Interface mutations in a minibinder against a Vibrio Rap1a domain protein

The starting design was a helical minibinder of 78 residues, modelled against a Rap1a immunity protein domain-containing protein from Vibrio, possibly represented here by a single domain. All structures and effects on binding described below were computed, and none was measured at the bench.

Target sequence: MRQVGYVVLLLASLFTTVVYAEKNMSCTDVGITASNMYLAYWKGEQIHHIVEDNLSGKSFRDKEIVHLIGGVLERLDPDIPKSELRAQRNSLKNTLKRYCLNGEFD

Starting binder sequence: SRDEEIAREILEQAQEALAEVKEAGEEVGPEERQVILLVAIASAAVERIRTSPPEHLKAKRVYLRLVRKILQELRDAL

The binder rested on the target through its second and third helices. From helix 2, L37, A40, I41 and A44 covered a largely nonpolar surface that included target V72, L76 and L92, while R48 paired with target E64. From helix 3, L66, I70 and E73 gathered around target Y99, and R65 held the target's C-terminal loop. Each mutant was made from, and compared with, the best design so far, called the template. Residues belong to the binder unless marked as the target's.

(1) The first mutant combined L38K, T51V and V62T. L38 had lain against target Y99 and V62 against target F105, while T51 had no stable contact. The predicted effect was neutral, and the template was kept. T62 preserved the contact with target F105, and V51 stayed clear of the interface. K38 came near the like-charged target R98, apparently at little net cost.

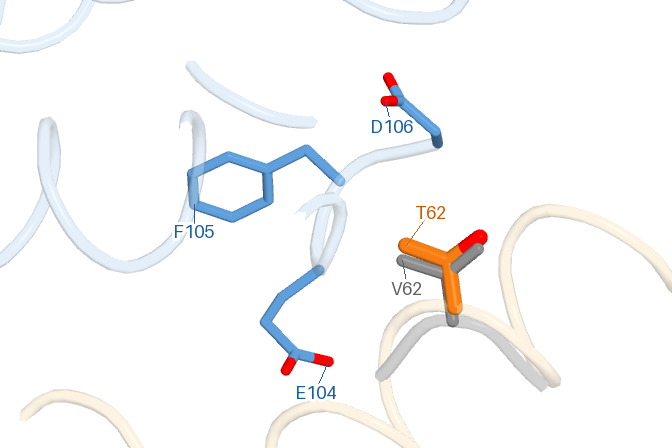
V62T beside target E104, F105 and D106, with the old side chain in gray, the new one in orange and target residues in blue. Only one of the repeated predictions is pictured each time, with dashes for its possible hydrogen bonds; only those that persist from model to model count as bonds in the text.

(2) K58R, L66A and E73N altered helix 3. K58 had grazed target D106, L66 had rested on target Y99, and E73 had bonded to target R98 and Y99. The modelled interface deteriorated sharply. None of the new residues made a firm contact, and R65 lost its hydrogen bonds to the backbone of target G103 and E104. Shortening two side chains around target Y99 probably loosened the neighbouring loop contacts too.

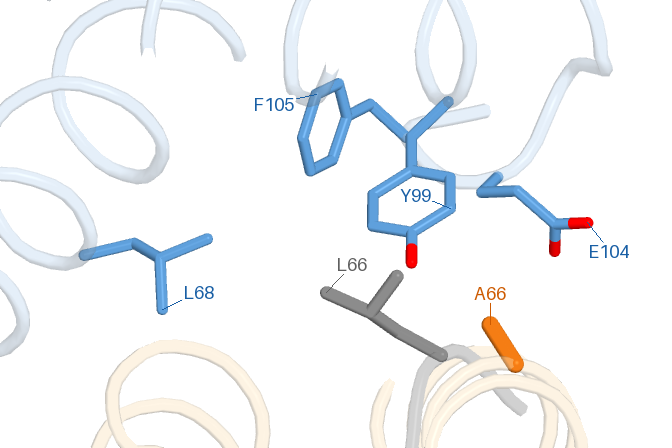
L66A with target L68, Y99, E104 and F105.

(3) Next came R33V, I36L and R48M. R33 had touched target A87, I36 had brushed target L76, and R48 had formed a salt bridge with target E64 beside target H67. The set was predicted to be harmless, though no improvement. V33 met target Q88, L36 settled on target L76, and M48 lay along target E64, H67 and L68. Nonpolar packing may have made up for the lost ion pair.

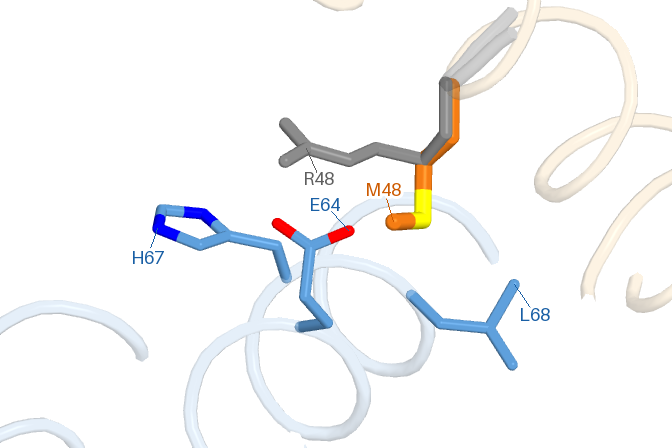
R48M with target E64, H67 and L68.

(4) R48I, Y63Q and R65F replaced both hydrogen-bonding or ionic partners of target E64, along with the arginine that bonded to target G103, E104 and D106. The predicted effect was strongly negative. The binder could no longer be placed reliably, so its new contacts were unknown. Disturbing the helix and loop attachments together may have been too much.

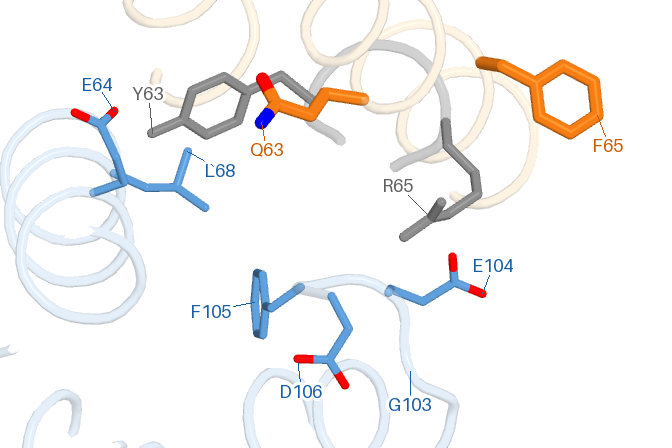
Y63Q and R65F overlaid on the template's pose, with target E64, L68 and G103 to D106.

(5) I36A, I41A and V62A trimmed side chains that had, respectively, skimmed target L76, contacted target V72 and contacted target F105. The modelled interface held steady. All three alanines touched the target only faintly, but A40 gained contact with target R75, and K69 with target Y99 and E104. These gains may have offset the missing bulk.

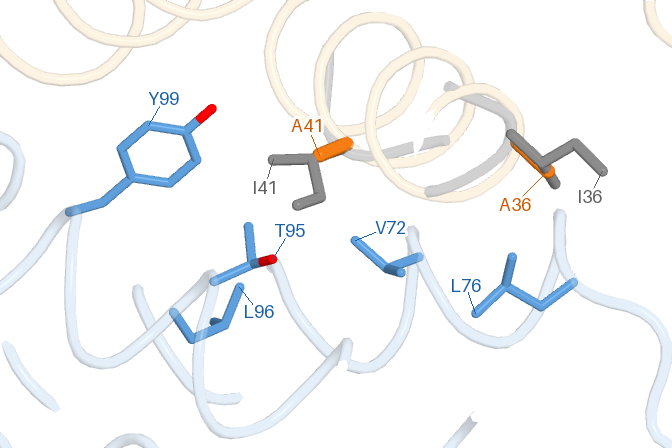
I41A and I36A with target V72, L76, T95, L96 and Y99.

(6) This mutant carried L37R, H56R and R65Q. L37 had sat against target S91, L92 and T95, H56 against target F60, and R65 on the target's terminal loop. Predicted binding was essentially unchanged. R37 kept much of the packing and hydrogen-bonded to target Q88, while R56 added a salt bridge with target E64. Q65 still bonded to the backbone of target G103 and E104, suggesting that a neutral donor could serve there.

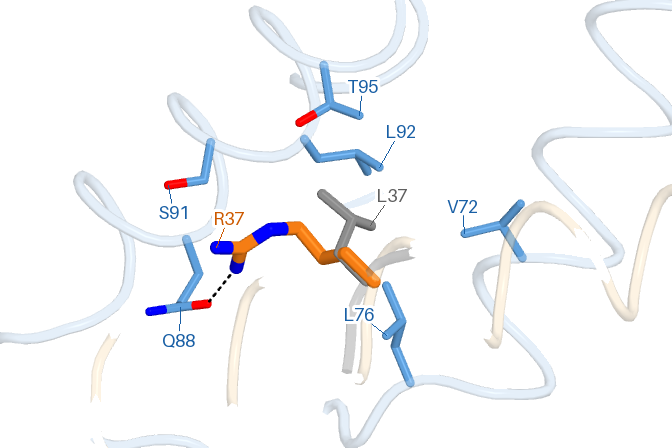
L37R with target Q88, S91, L92 and T95.

(7) R33Q, R48Q and Y63R changed the residue on target A87 and the two bonded to target E64, of which Y63 also touched target L68. The predicted effect was negligible. Q33 hydrogen-bonded to target Q88, and both Q48 and R63 reached the backbone of target E64. Q48 also covered target L68, so the site seemed to accept alternative polar partners.

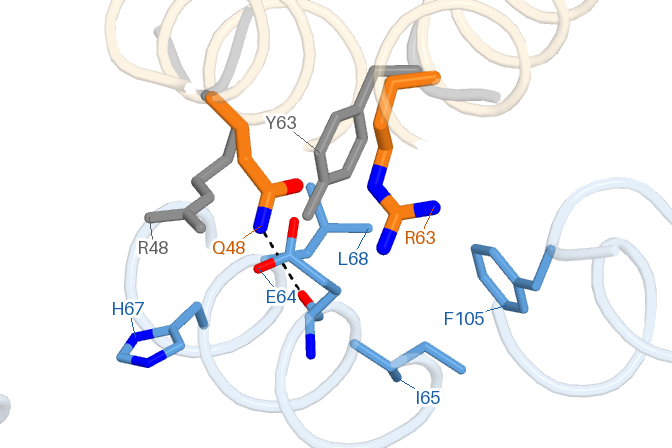
Y63R and R48Q with target E64, H67, L68 and F105.

(8) E47D, R48E and L66F were introduced together. E47 had lightly touched target R75, R48 had paired with target E64, and L66 had leaned on target Y99. The combination was predicted to be very harmful. E48 put a negative charge near target E64, and Y63 lost its hold on that side chain and on target L68. F66 spread across target Y99, E104 and F105. Repulsion, the bulkier ring or both could have been responsible.

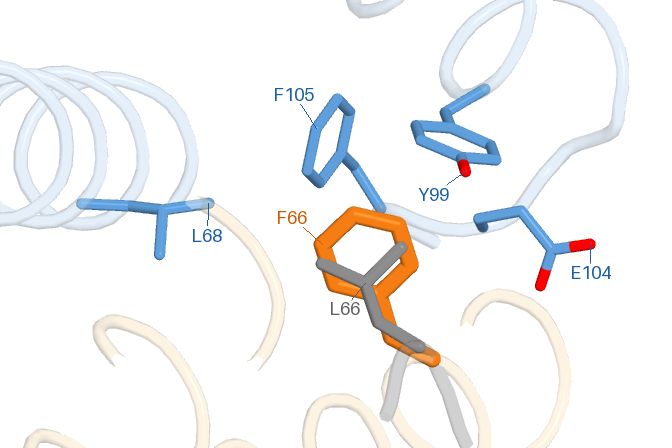
L66F with target L68, Y99, E104 and F105.

(9) L37K, Y63E and L66I affected three separate patches: target S91, L92 and T95 under L37, target E64 and L68 under Y63, and target Y99 under L66. The modelled interface deteriorated severely, and no dependable binding arrangement emerged. A glutamate facing target E64 was a plausible liability, but its effect could not be separated from the loss of both leucines.

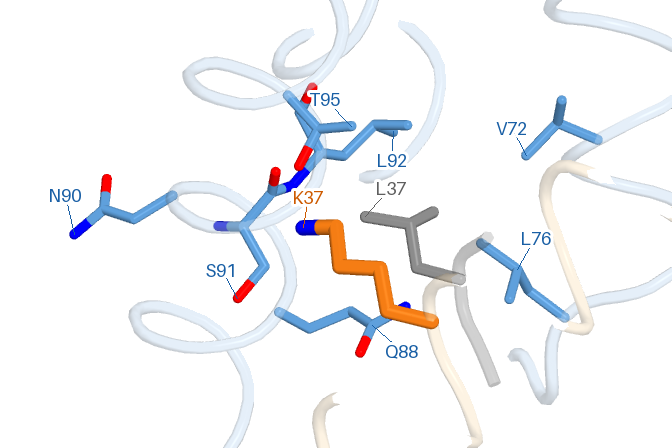
L37K overlaid on the template's pose, with target Q88, S91, L92 and T95.

(10) A7S, L38K and Y63F followed. A7, in helix 1, lay outside the interface, L38 had contacted target Y99, and Y63 had hydrogen-bonded to target E64. The predicted effect was again neutral, leaving the starting design as the template. S7 made no contact, and K38 approached target R98. F63 lay against target E64, L68 and F105, apparently trading hydrogen bonds for broader packing.

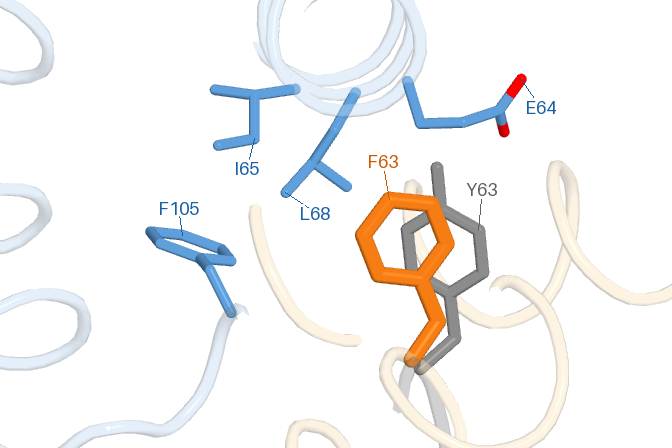
Y63F with target E64, L68 and F105.

(11) L37V, R48K and Y63T shortened the residue on target S91, L92 and T95 and both partners of target E64. The predicted effect was positive, and this mutant became the template. V37 kept the leucine's contacts and K48 kept the salt bridge, while T63 had no lasting contact. R33 gained a salt bridge with target E84 and a hydrogen bond to target Q88. The smaller valine may have let that end of helix 2 settle, although no mutation was tested alone.

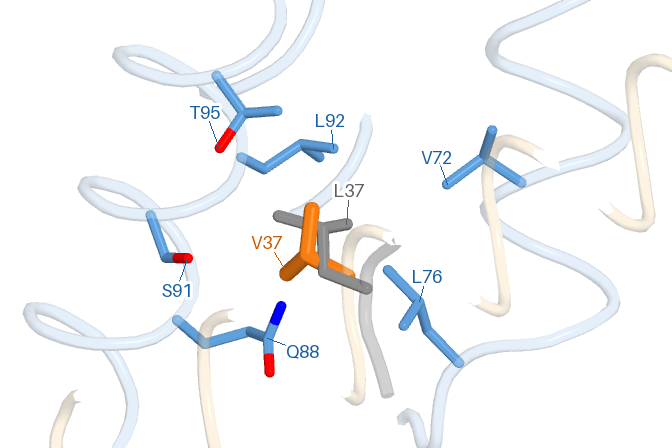
L37V with target Q88, S91, L92 and T95.

(12) The new template received R33F, I36F and K48E. R33 had bonded to target E84 and Q88, I36 had just reached target L76, and K48 had paired with target E64. The modelled interface deteriorated greatly. F33 retained only packing on target Q88, F36 added nothing, and E48 merely grazed target L68. H56 and A59 also left target F60. Losing salt bridges at both ends of helix 2 was a likely cause.

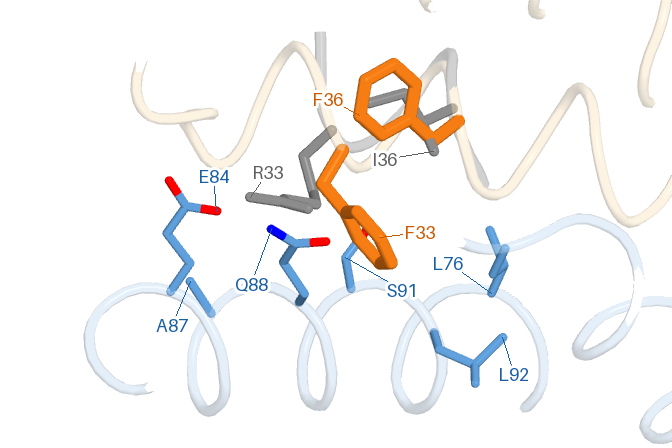
R33F and I36F with target L76, E84, Q88 and S91.

(13) Q34R, V37A and L38V were clustered in helix 2. Q34 had loosely touched target S91 and R98, V37 had covered target S91, L92 and T95, and L38 had met target Y99. These mutations were predicted to be highly harmful. R34 made a backbone hydrogen bond to target S91, but A37 lost target T95 and V38 scarcely reached target Y99. E27 also came near the like-charged target E84. Thinning two adjacent side chains may have let the helix shift.

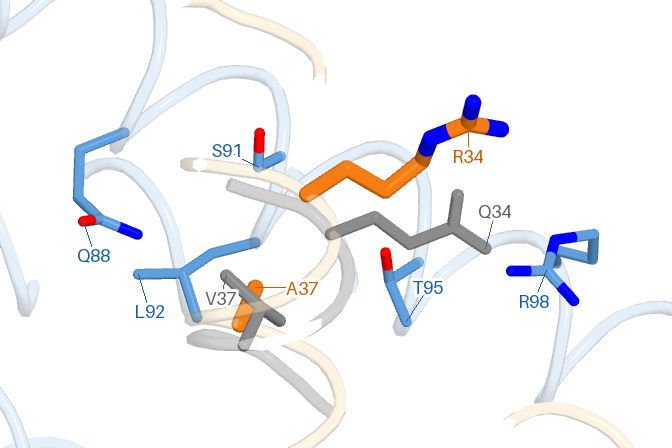
V37A and Q34R with target S91, L92, T95 and R98.

(14) E47R, R65I and L66Y were then tested. E47 had brushed target R75, R65 had bonded to target G103, E104 and D106, and L66 had rested on target Y99. The predicted effect was heavily negative. R47 found a salt bridge with target E74, and Y66 touched target Y99 and E104, but I65 lost the loop. An isoleucine side chain cannot donate hydrogen bonds, which probably contributed, as may the larger residue at 66.

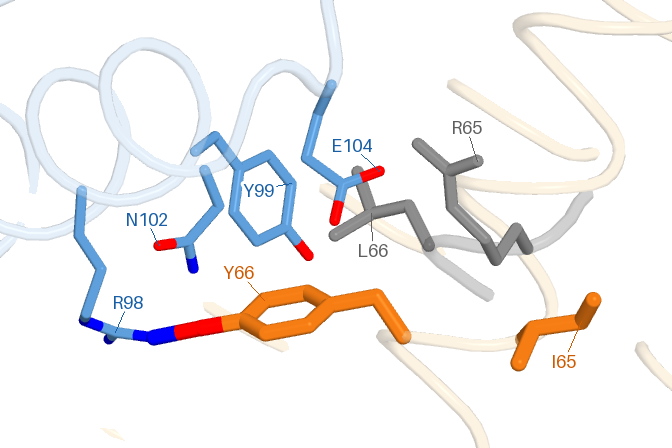
L66Y and R65I, with the template binder overlaid on the new pose, near target R98, Y99, N102 and E104.

(15) G25A, K48R and T63F were combined. G25, in helix 1, and T63 had no consistent target contact, whereas K48 had engaged target E64 and L68. The modelled interface improved greatly, and all three mutations entered the template. R48 paired with target E64 and lay on target H67, while F63 filled the space between target E64, L68 and F105. A25 made no contact but may have stabilized its helix. The added ring offered a likely explanation, though the credit could not be divided.

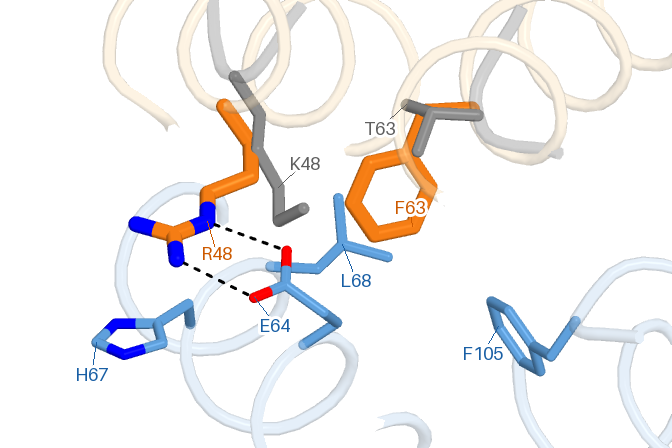
K48R and T63F with target E64, H67, L68 and F105.

(16) A40Y, I41V and K69V were made on this template. A40 had touched target L76, I41 had spanned target V72, T95 and L96, and K69 had lain on target E104. Little changed in the prediction, and the template stayed. V41 kept only target V72, but Y40 extended to target R75 and V69 to target Y99, so gains and losses perhaps cancelled.

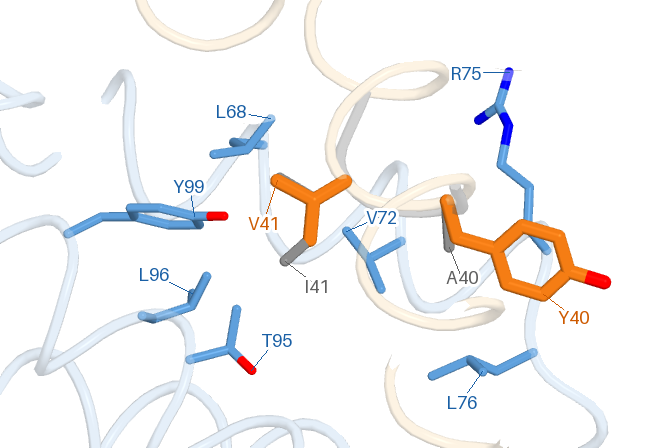
I41V and A40Y with target V72, R75, L76, T95 and L96.

(17) R33P, F63Y and E73A changed the partner of target E84 and Q88, the ring beside target L68, and the partner of target R98 and Y99. The set was predicted to be harmless, without any gain. P33 touched only target A87, and A73 hardly met target Y99. Y63 hydrogen-bonded to target E64, and K69 formed a salt bridge with target E104. The ion pairs at 33 and 73 thus appeared dispensable in this background.

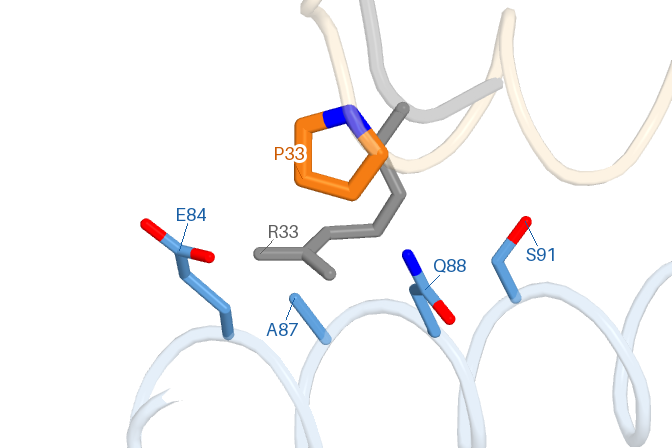
R33P with target E84, A87, Q88 and S91.

(18) L38N, E47D and F63Y came next. L38 had contacted target Y99, E47 had skirted target R75, and F63 had touched target E64, L68 and F105. The modelled interface neither improved nor deteriorated. N38 made only glancing contacts, and D47 sat near the like-charged target E74. Y63 bonded to target E64 and still covered target L68, suggesting that either ring suited the site.

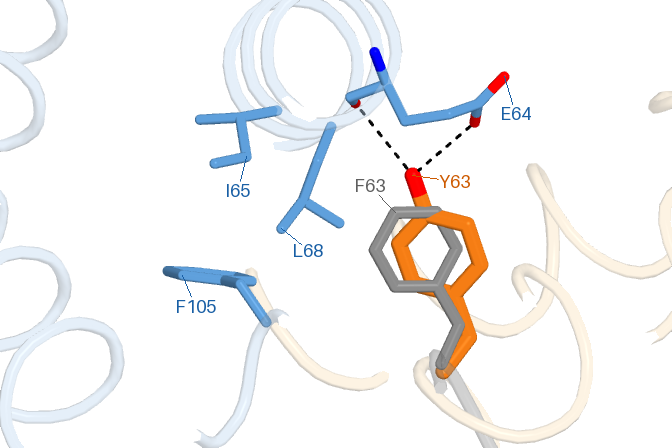
F63Y with target E64, L68 and F105.

(19) L38Y, R48E and V62K replaced residues that had engaged target Y99, E64 and F105, respectively. The predicted effect was neutral, and the template was retained. Y38 hydrogen-bonded to target R98, and E48 stayed on target H67. K62 formed a salt bridge with target E64 and bonded to the backbone of target F105. This relocated positive charge may explain why E48 was tolerated here, unlike in mutants 8 and 12.

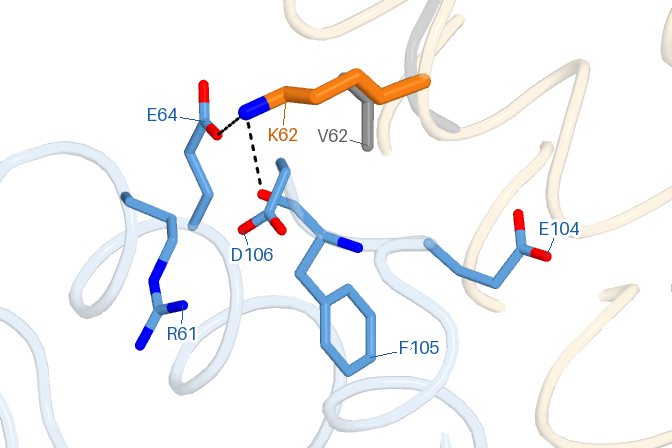
V62K with target E64, E104, F105 and D106.

The best design overall was mutant 15, which differed from the start by G25A, L37V and Y63F, with arginine restored at 48. Its interface was predicted with confidence and was far more favorable than the original.

Final binder sequence: SRDEEIAREILEQAQEALAEVKEAAEEVGPEERQVIVLVAIASAAVERIRTSPPEHLKAKRVFLRLVRKILQELRDAL

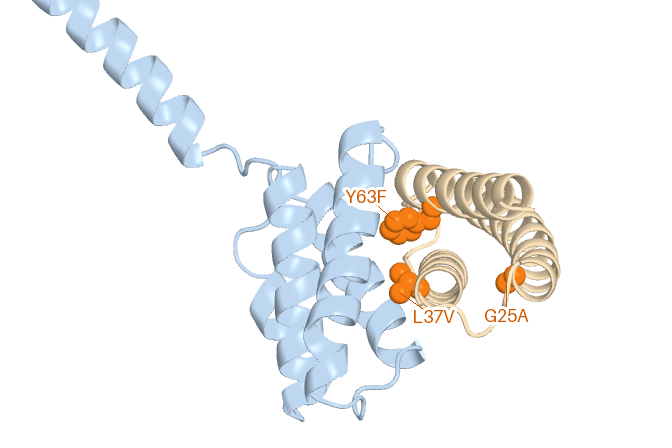
The final complex, with the target in pale blue, the binder in pale orange and side chains that differ from the start as orange spheres.

Because mutations always came in groups, preferences at single positions remained inferences. On helix 3, the predictions favored leucine at 66 against target Y99, since every mutant that replaced it fared far worse. They also favored a long hydrogen-bond donor at 65, arginine or glutamine, for the target's terminal loop, and phenylalanine or tyrosine at 63 over target L68. On helix 2, they favored valine at 37, near target L92 and T95, and a positive charge near target E64, supplied from 48 or possibly 62, although neutral methionine and glutamine at 48 were tolerated. Positions 33, 38, 41, 62 and 73 contributed contacts but accepted varied side chains. The predictions argued against an uncompensated acid beside target E64, a nonpolar residue at 65, and shrinking 37 and 38 together.